The target is a type I restriction endonuclease from bacterium YRD2003.

Target sequence: MSVDETNEKRFESDIEADMLAGGYTRNNDTYDAENALYLDTLIRFVKATQPKSWQRFELQSGTPEKFAKAFQNAVDMDGLLSVMRNGFKHRGIPFRVCYFKPESGLNQTAVEQYAANEITVNRQWYYSADNKNSVDMVIAVNGIPVFAFELK

Starting minibinder sequence: MIINFLGLEWEMVSDKETGEPVLESLSPKYPVKIKIVKFNLKVKSEEERKKKMYEFLKEVFGKVLDER

The two are predicted to dock like this:
């Protein structure tokens, strides 16, 4: 019998520690389960990087809840990768939720936009009420859950 | 296909229960899998789903996460 890592040893603790040492951050914002987002995180990103678009949205009676629904509708229509790469429009207002690494570092604006991304790790994430035997850890980009880790 | 991420090796396979592409860890220490949240279910072909997952991983790992 091996005195190795038991089946009870937590993947989450080991991998989370490596991620934090490697520059990921832990997100302390509350998860918005209705909208399936760390919504405060996402809105903070949009406000910081796109203040004019956010101002236009608010002038059209935009709210955090309306933004979340517009984002999720865009993901449902175009897919998560497309929305992450290209953003989406709502009532004529363009939004970016993520900035991909620029092909070159010569465009300082693009470099600063890419640097604004916040990549976080969160534990005890439940995107479904069905299965409780999985690893409950998620990687989120600007508050958008992207990768879920589960026990296989 | 072997994908390197988080200092580990992962294999893309079809999840037996859902048919969705997932990454399974090749590490005996970490028997876990990675799913893409809200992955596009509109594509019916298993091979097209794997291709779309590969595209997602290539773009996000390489251009967003800047993993080391």
């Amino acid at each position: 019998m091996s005195v190795d890592e038991t089946n009870e040893k937590r993947f989450e603790s080991d991998i989370e520690a490596d991620m934090l040492a490697g520059g990921y951050t832990r997100n302390n914002d509350t998860y918005d389960a209705e909208n399936a987002l760390y919504l405060d995180t996402l809105i903070r990103f949009v406000k910081a990087t796109q203040p004019k678009s956010w101002q236009r949205f608010e002038l059209q009676s935009g709210t955090p809840e309306k933004f979340a629904k517009a984002f999720q509708n865009a993901v449902d229509m175009d897919g998560l990768l497309s929305v992450m790469r290209n953003g989406f429009k709502h009532r004529g207002i363009p939004f970016r939720v993520c900035y991909f690494k620029p092909e070159s570092g010569l465009n300082q604006t693009a470099v600063e936009q890419y640097a604004a991304n916040e990549i976080t790790v969160n534990r005890q994430w439940y995107y479904s009420a069905d299965n409780k035997n999985s690893v409950d850890m998620v990687i989120a980009v600007n508050g958008i859950p992207v990768f879920a880790f589960e026990l296989k | 296909m072997i994908i390197n991420f988080l200092g580990l090796e992962w294999e893309m396979v079809s999840d037996k229960e859902t048919g969705e592409p997932v990454l399974e860890s090749l590490s005996p220490k970490y028997p876990v899998k990675i799913k893409i949240v809200k992955f596009n279910l509109k594509v019916k072909s298993e091979e097209e789903r794997k291709k779309k997952m590969y595209e997602f991983l290539k773009e996000v790992f390489g251009k967003v996460l800047d993993e080391r």

All structures and binding effects here are computed predictions that have not been tested by experiment.

## Trial 1: Position 60

The edit V60F, in the binder's helix, is predicted to impair binding greatly, so the starting design remains the baseline. Binder Val60 rests against target Phe147. The larger phenylalanine keeps that contact and reaches target Val141 and Val146, but binder Glu55 loses its contact with target Leu81 and its salt bridge to Arg85. The ring may be too bulky to let the rest of the helix settle.

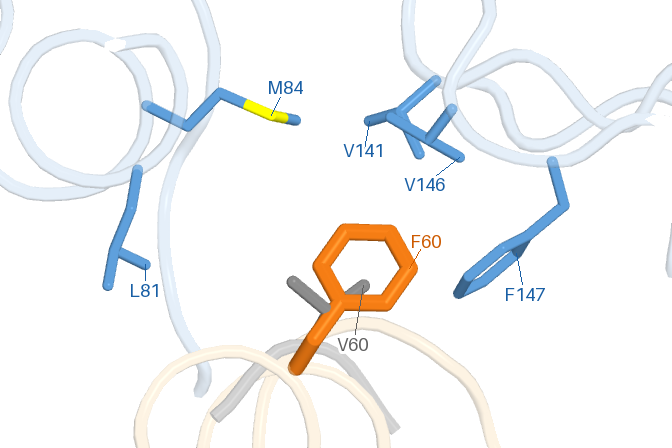
V60F, with the old side chain in gray, the new one in orange, and target residues including Val141, Val146 and Phe147 in blue. Dashes in these pictures mark polar contacts in a single prediction; some don't hold up in repeat predictions, and the text doesn't count them.

## Trial 2: Position 56

F56K, in the same helix, is predicted to impair binding severely and is dropped. Binder Phe56 lies in a hydrophobic patch formed by target Leu80, Leu81, Met84, Val146 and Phe147. With lysine there, the binder cannot be placed reliably, so its new contacts are unknown. A likely cost is the replacement of a broad nonpolar ring with a charge that this patch cannot satisfy.

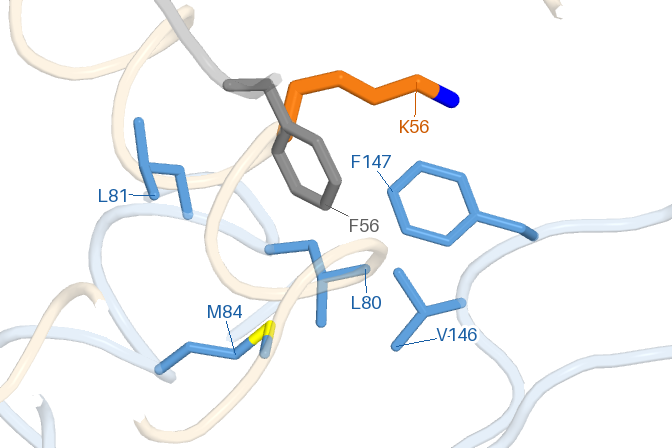
F56K laid onto the baseline pose, beside target Leu80, Leu81, Met84, Val146 and Phe147.

## Trial 3: Position 35

K35L, in the binder's fourth strand, is predicted to improve binding and enters the baseline. Binder Lys35 forms a backbone hydrogen bond with target Ala148 and a salt bridge with target Glu150. Leucine gives up the salt bridge but keeps the backbone bond and still lies against Glu150. The binder's tail also gains hydrogen bonds to target Tyr24, Tyr114 and Asn117. Salt bridges can contribute little when water competes for the charges, which may explain why this one is dispensable.

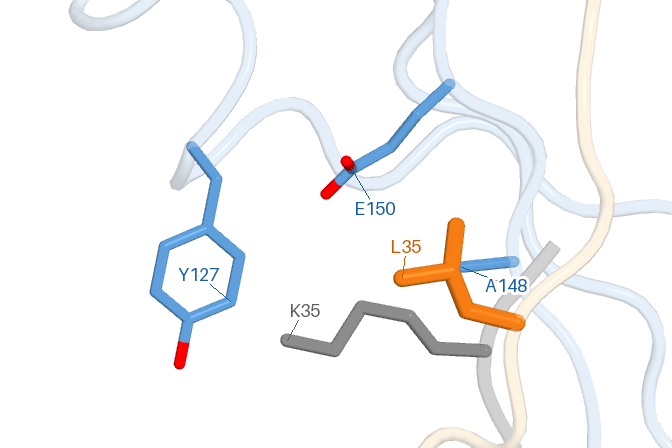
K35L beside target Tyr127, Ala148 and Glu150.

## Trial 4: Position 40

With the loop edit N40K, predicted binding is essentially unchanged, and the baseline stands. Binder Asn40 has no lasting contact with the target, whereas lysine forms a salt bridge with target Asp76. The attraction may only just repay the cost of restraining a flexible side chain and removing some of its water.

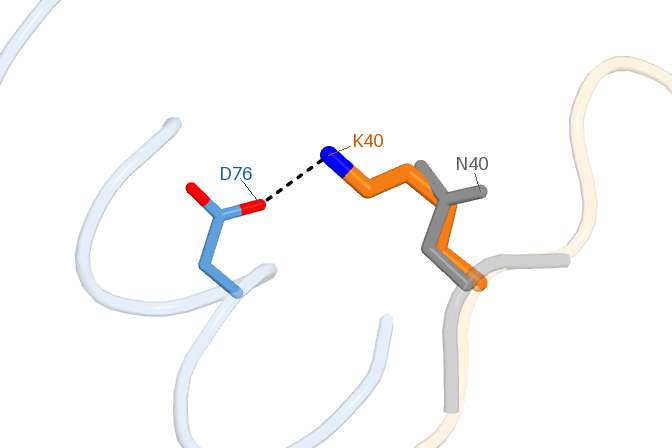
N40K beside target Asp76.

## Trial 5: Arginine at position 63

K63R, in the loop after the binder's helix, leaves predicted binding about the same and is not kept. Both side chains lie against target Phe100, and both residues pair with the backbone of target Lys101. Arginine adds a hydrogen bond to that backbone but brings its positive charge near target Arg85, so gain and repulsion may cancel.

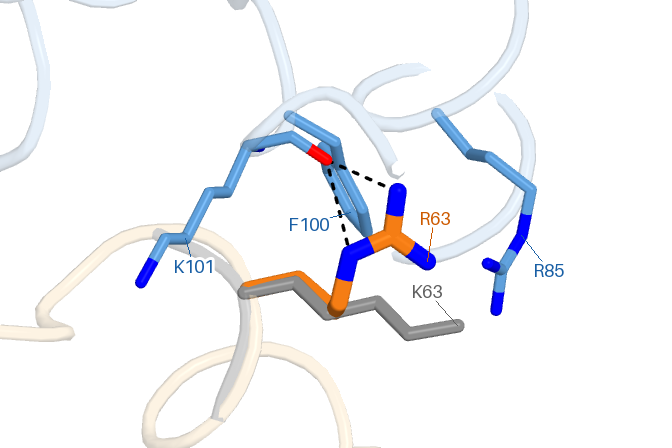
K63R with target Arg85, Phe100 and Lys101.

## Trial 6: Methionine at position 63

K63M is predicted to impair binding, so lysine stays. Methionine retains the contact with target Phe100 and reaches target Ile119 and Val141, but the backbone bond to target Lys101 disappears. Binder Glu55 and Glu59 also lose touch with target Leu81. One reading is that the nonpolar side chain draws the loop toward hydrophobic neighbors at the expense of its existing attachment.

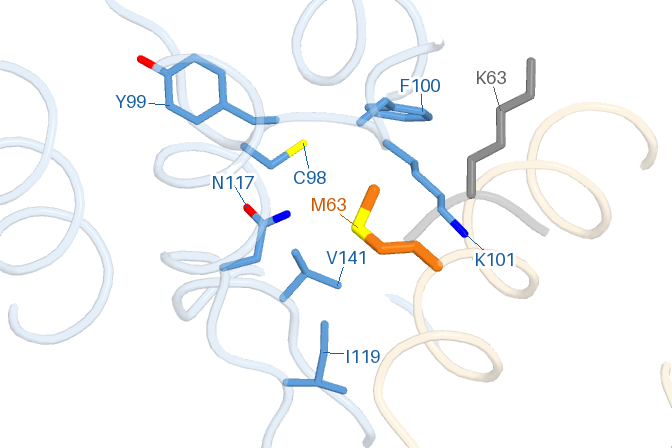
K63M among target residues including Phe100, Lys101, Ile119 and Val141.

## Trial 7: Position 65

L65K, near the binder's C terminus, is predicted to impair binding sharply and is discarded. Binder Leu65 sits against target Ile119 and Phe147, with its backbone hydrogen-bonded to target Tyr24. Lysine holds no consistent contact, and the binder moves on the target. As at position 56, a charge seems poorly suited to the nonpolar surface around target Phe147.

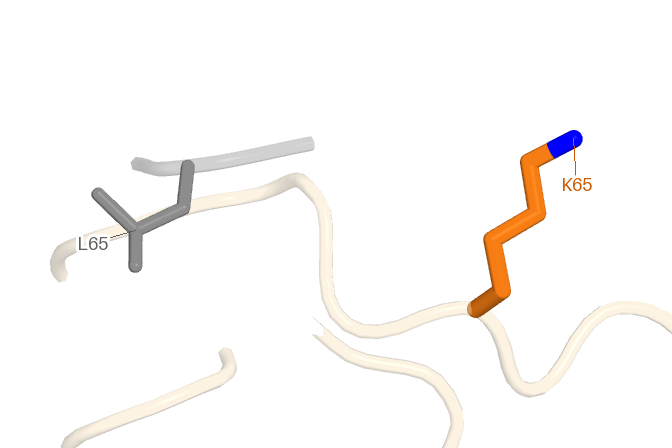
L65K, with the old binder laid onto the new pose and no target residue near enough to draw.

## Trial 8: Positions 5, 37, 56 and 60

Together, F5Y+V37L+F56L+V60E are predicted to impair binding greatly, and none is retained. In the baseline, binder Phe5 touches target Tyr24 and Ile139, while binder Val37, Phe56 and Val60 all meet target Phe147. The variant has no dependable placement from which to read contacts. A carboxylate at position 60 and the loss of the ring at 56 are plausible costs, but the effects cannot be separated.

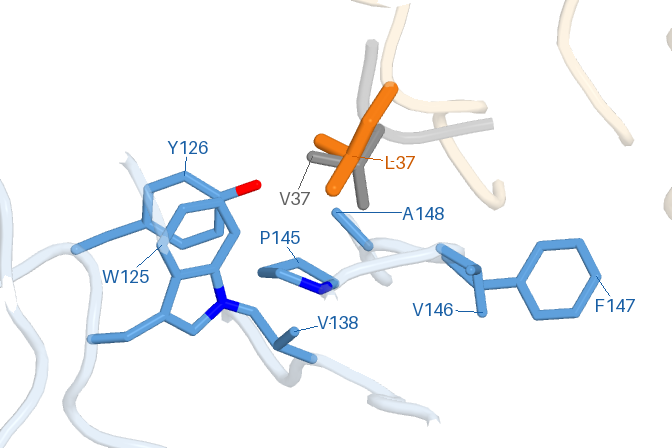
V37L with target residues including Pro145, Val146, Phe147 and Ala148.

## Trial 9: Positions 6, 55, 64 and 66

The prediction for L6V+E55K+V64T+D66R is a large impairment of binding, and the baseline is unchanged. The binder shifts, and its shorter Val6 keeps target Met19 but loses Tyr24 and Phe149. Binder Lys55 places a positive charge beside target Arg85, where glutamate forms a salt bridge. Binder Thr64 leaves target Cys98, Phe100 and Val141 for Tyr24, and binder Arg66 lacks aspartate's salt bridge to target Lys101. Both the reversed charges and the reduced hydrophobic contact could contribute.

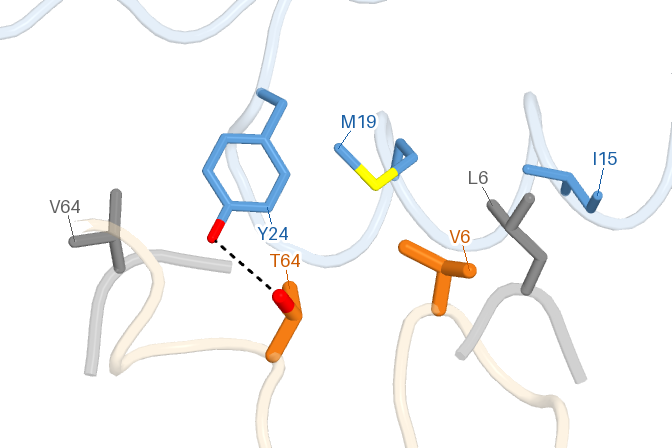
V64T and L6V near target Ile15, Met19 and Tyr24, with the old binder laid onto the new pose.

## Trial 10: Positions 31, 32, 34 and 65

P31Q+V32W+I34Y+L65I is predicted to impair binding severely and is set aside. The binder changes position, and its Gln31 lacks the backbone bond that proline makes with target Lys152. In the binder's fourth strand, Val32 and Ile34 both touch target Phe149, but neither replacement does, with tryptophan lying against target Phe11 and Leu151 instead. Binder Ile65 also loses leucine's contacts. The larger rings may disturb the strand's fit, though no edit is tested alone.

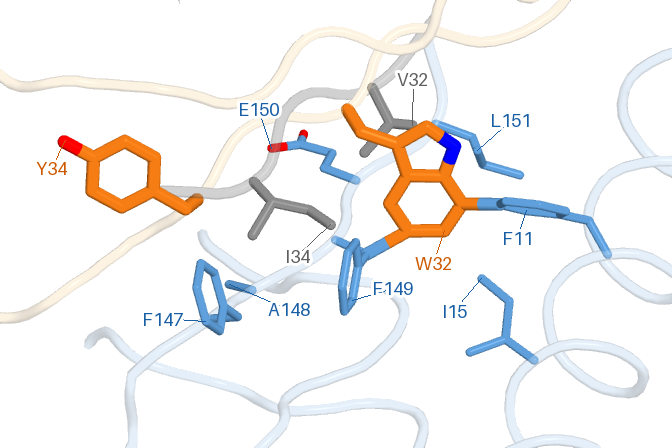
V32W and I34Y near target Phe11, Phe147, Phe149 and Leu151, with the old binder laid onto the new pose.

## Trial 11: Position 5

F5M, in the binder's first strand, is predicted to impair binding greatly and is not adopted. Binder Phe5 fits against target Tyr24 and Ile139, while methionine finds no stable partner. Neighboring binder Leu6 loses target Tyr24 as well. Hydrophobicity alone appears insufficient here, and the site may need the broad, rigid face of a ring.

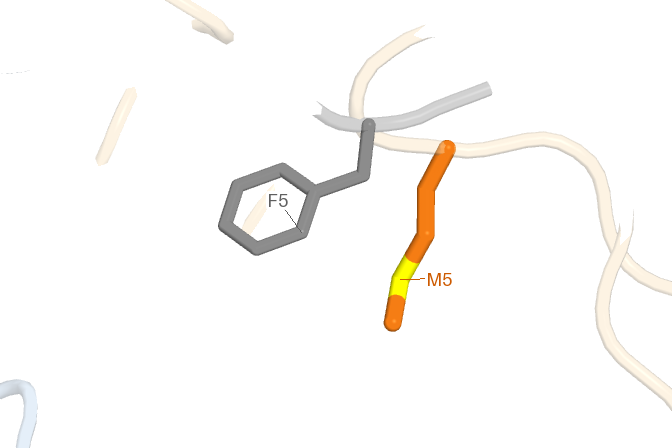
F5M, with the old binder laid onto the new pose and no target residue within drawing range.

## Trial 12: Positions 5, 33, 36 and 62

F5W+K33R+I36P+G62P is predicted to improve binding, and all four edits join K35L in the baseline. Binder Trp5 keeps target Ile139, reaches Phe147 and hydrogen-bonds to Tyr24, consistent with an indole offering both an aromatic face and a donor. Binder Arg33 preserves the backbone pairing with target Glu150 and adds a salt bridge to it. Binder Pro36 only grazes target Phe147, which isoleucine contacts more fully. Binder Pro62 rests on target Tyr24 and bonds to it through the backbone, where glycine has no persistent contact.

The binder also settles into a different pose. Its Glu59 now meets target Phe100 and Lys101, the former partners of binder Lys63, and its Phe39 lies against target Leu80 and Leu81. The improvement belongs to the combination, since no variant isolates any part of it.

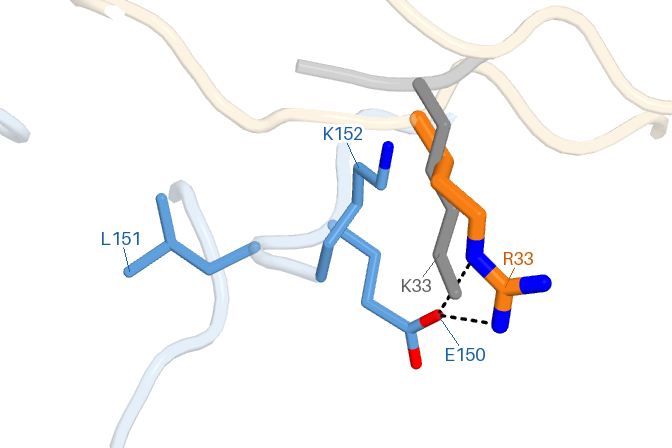
K33R beside target Glu150, Leu151 and Lys152.

## Trial 13: Position 63 in the new pose

On this baseline, K63R makes no appreciable difference to predicted binding and is left out. Binder Lys63 now only brushes target Gly22. Arginine contacts that glycine more closely, while binder Val32 gains target Phe149 and binder Leu8 loses target Ile15. These small exchanges appear to bring no net benefit.

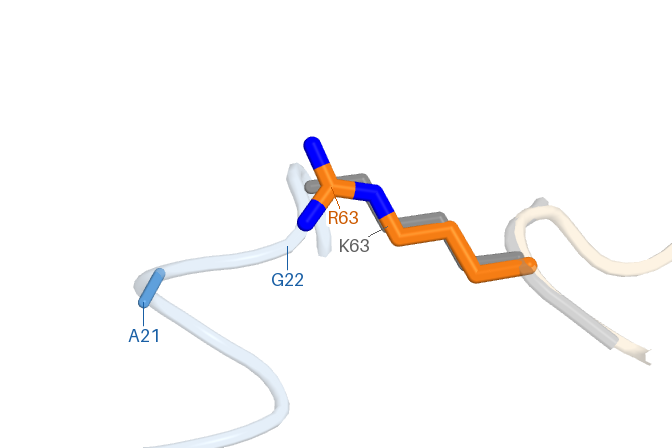
K63R beside target Ala21 and Gly22.

## Trial 14: Positions 34, 39, 41 and 59

I34N+F39W+L41F+E59Y is predicted to impair binding by a wide margin, so the baseline holds. Binder Asn34 gains a hydrogen bond to the backbone of target Ala148, but both it and binder Trp39 lose their predecessors' contact with target Phe147. Binder Phe41 touches target Leu81, as leucine does. Binder Tyr59 stays by target Phe100 and Lys101 but forfeits the salt bridge to Arg85. Poorer coverage of target Phe147 and the missing charge pair are both possible causes.

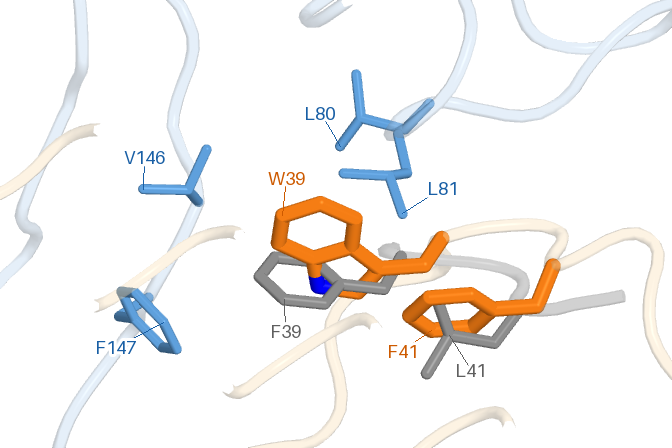
F39W and L41F with target Leu80, Leu81, Val146 and Phe147.

## Trial 15: Position 41

Predicted binding holds level with the loop edit L41Y, which is not carried forward. Leucine and tyrosine both rest on target Leu81, and adjacent binder Lys42 picks up a contact with target Gly79. The ring and hydroxyl find no new target partner themselves, which may be why they add little.

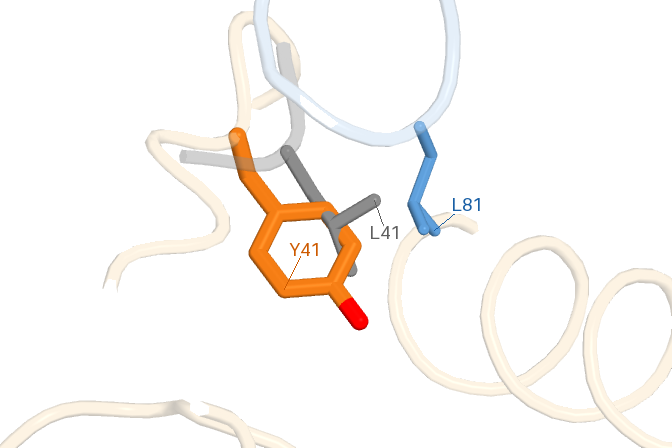
L41Y beside target Leu81.

## Trial 16: Positions 8 and 41

The pair L8M+L41F is predicted to improve binding and becomes part of the baseline. In the binder's second strand, Leu8 touches target Ile15, whereas the more flexible methionine reaches target Phe11. Binder Phe41 makes only glancing contact with target Leu81, less than leucine does, but neighboring binder Asn40 gains hydrogen bonds to the backbone of target Val75 and Asp76. The benefit could come from the methionine, from a reseated loop, or from both.

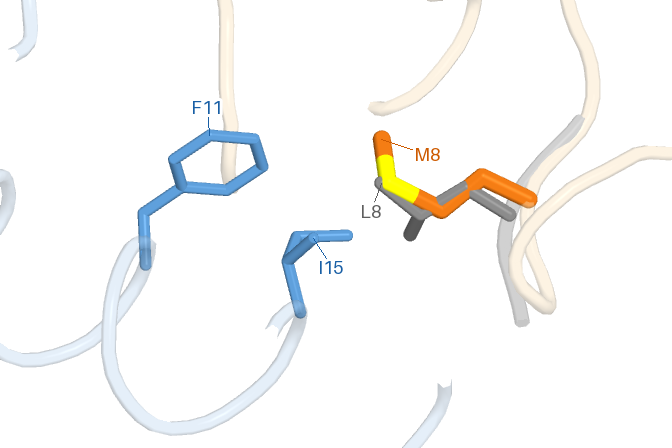
L8M with target Phe11 and Ile15.

## Trial 17: Positions 6, 24, 57 and 59

L6V+E24D+L57W+E59D is predicted to impair binding heavily and is rejected. As the pose moves, binder Val6 loses leucine's contact with target Phe149 and lies by target Asp18, Met19 and Tyr24. Binder Asp24 meets target Lys152, and the bulky binder Trp57 remains on target Phe147. Binder Asp59 keeps the salt bridge to target Arg85 but loses target Phe100 and the backbone bond to Lys101. Length may therefore matter alongside charge at position 59, although the other edits cloud that inference.

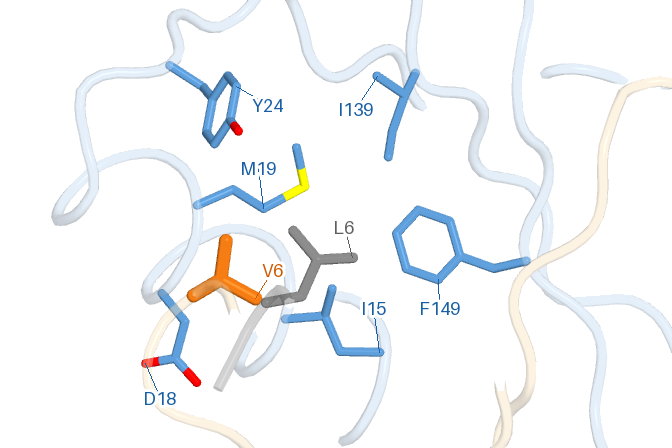
L6V among target residues including Asp18, Met19, Tyr24 and Phe149.

## Trial 18: Positions 29 and 63

K29E+K63R is predicted to be roughly neutral for binding, and neither edit is kept. Binder loop position 29 has no regular target partner with either charge, which probably explains why the reversal is tolerated. Binder Arg63 again lies against target Gly22, and the backbone of binder Pro62 gains a hydrogen bond to target Tyr24, without evident advantage.

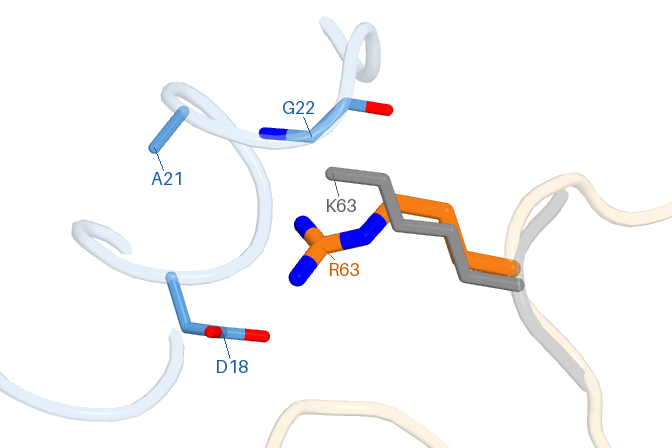
K63R near target Asp18, Ala21 and Gly22.

## Trial 19: Positions 8 and 63

With M8F+K63R, predicted binding stays about the same, and so does the baseline. Binder Phe8 touches target Ile15 in addition to methionine's partner, Phe11. Binder Arg63 forms a salt bridge with target Asp18 and a hydrogen bond to its backbone, both absent with lysine. The contacts look favorable and do not explain the lack of improvement.

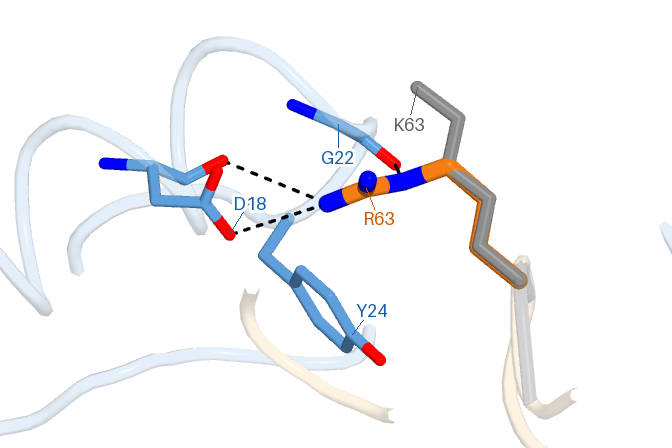
K63R near target Asp18, Gly22 and Tyr24.

## What this target wants from a binder

The best design is the baseline from trial 16, carrying F5W+L8M+K33R+K35L+I36P+L41F+G62P. Together these edits are predicted to improve binding greatly over the start, and the interface is modeled with confidence.

Final sequence: MIINWLGMEWEMVSDKETGEPVLESLSPKYPVRILPVKFNFKVKSEEERKKKMYEFLKEVFPKVLDER

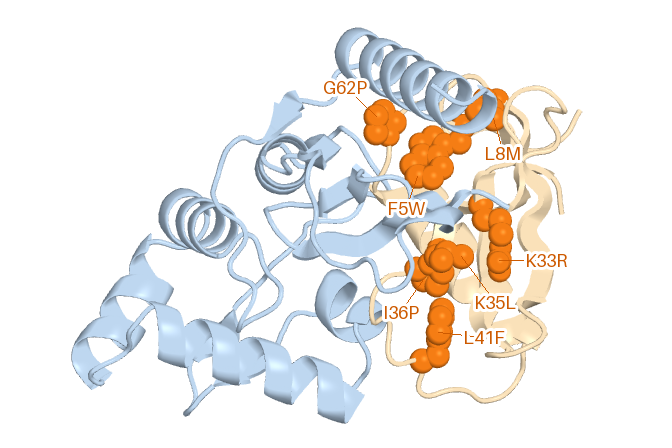
The whole final complex, with the target in pale blue, the binder in pale orange, and side chains that differ from the start as orange spheres.

The predictions favor a closely fitted hydrophobic cover over target Phe147 and its neighbors, supplied by binder Trp5, Ile34, Val37, Phe39, Met53, Phe56, Leu57 and Phe61. Single edits point to an aromatic ring at binder position 5 and a large nonpolar side chain at 56. In the earlier pose, they also favor compact valine at 60 and leucine over lysine at 65. Binder Leu6 and Met8 extend the nonpolar surface toward target Met19, Phe149 and Phe11.

Around this core, the favored design pairs the backbone of binder positions 31, 33, 35 and 37 with target Lys152, Glu150, Ala148 and Val146. Acidic binder residues at 55 and 59 face target Arg85, and binder Arg33 faces target Glu150, though these charges are edited only in combinations. Binder positions 29, 40 and 41 tolerate the neutral-outcome substitutions described above, and 63 accepts either lysine or arginine.

The predictions argue against placing charges in the hydrophobic patch, enlarging side chains that already fit, as at position 60, and giving up backbone pairing for extra side-chain contact. They show little reward for adding salt bridges at the edge of the interface.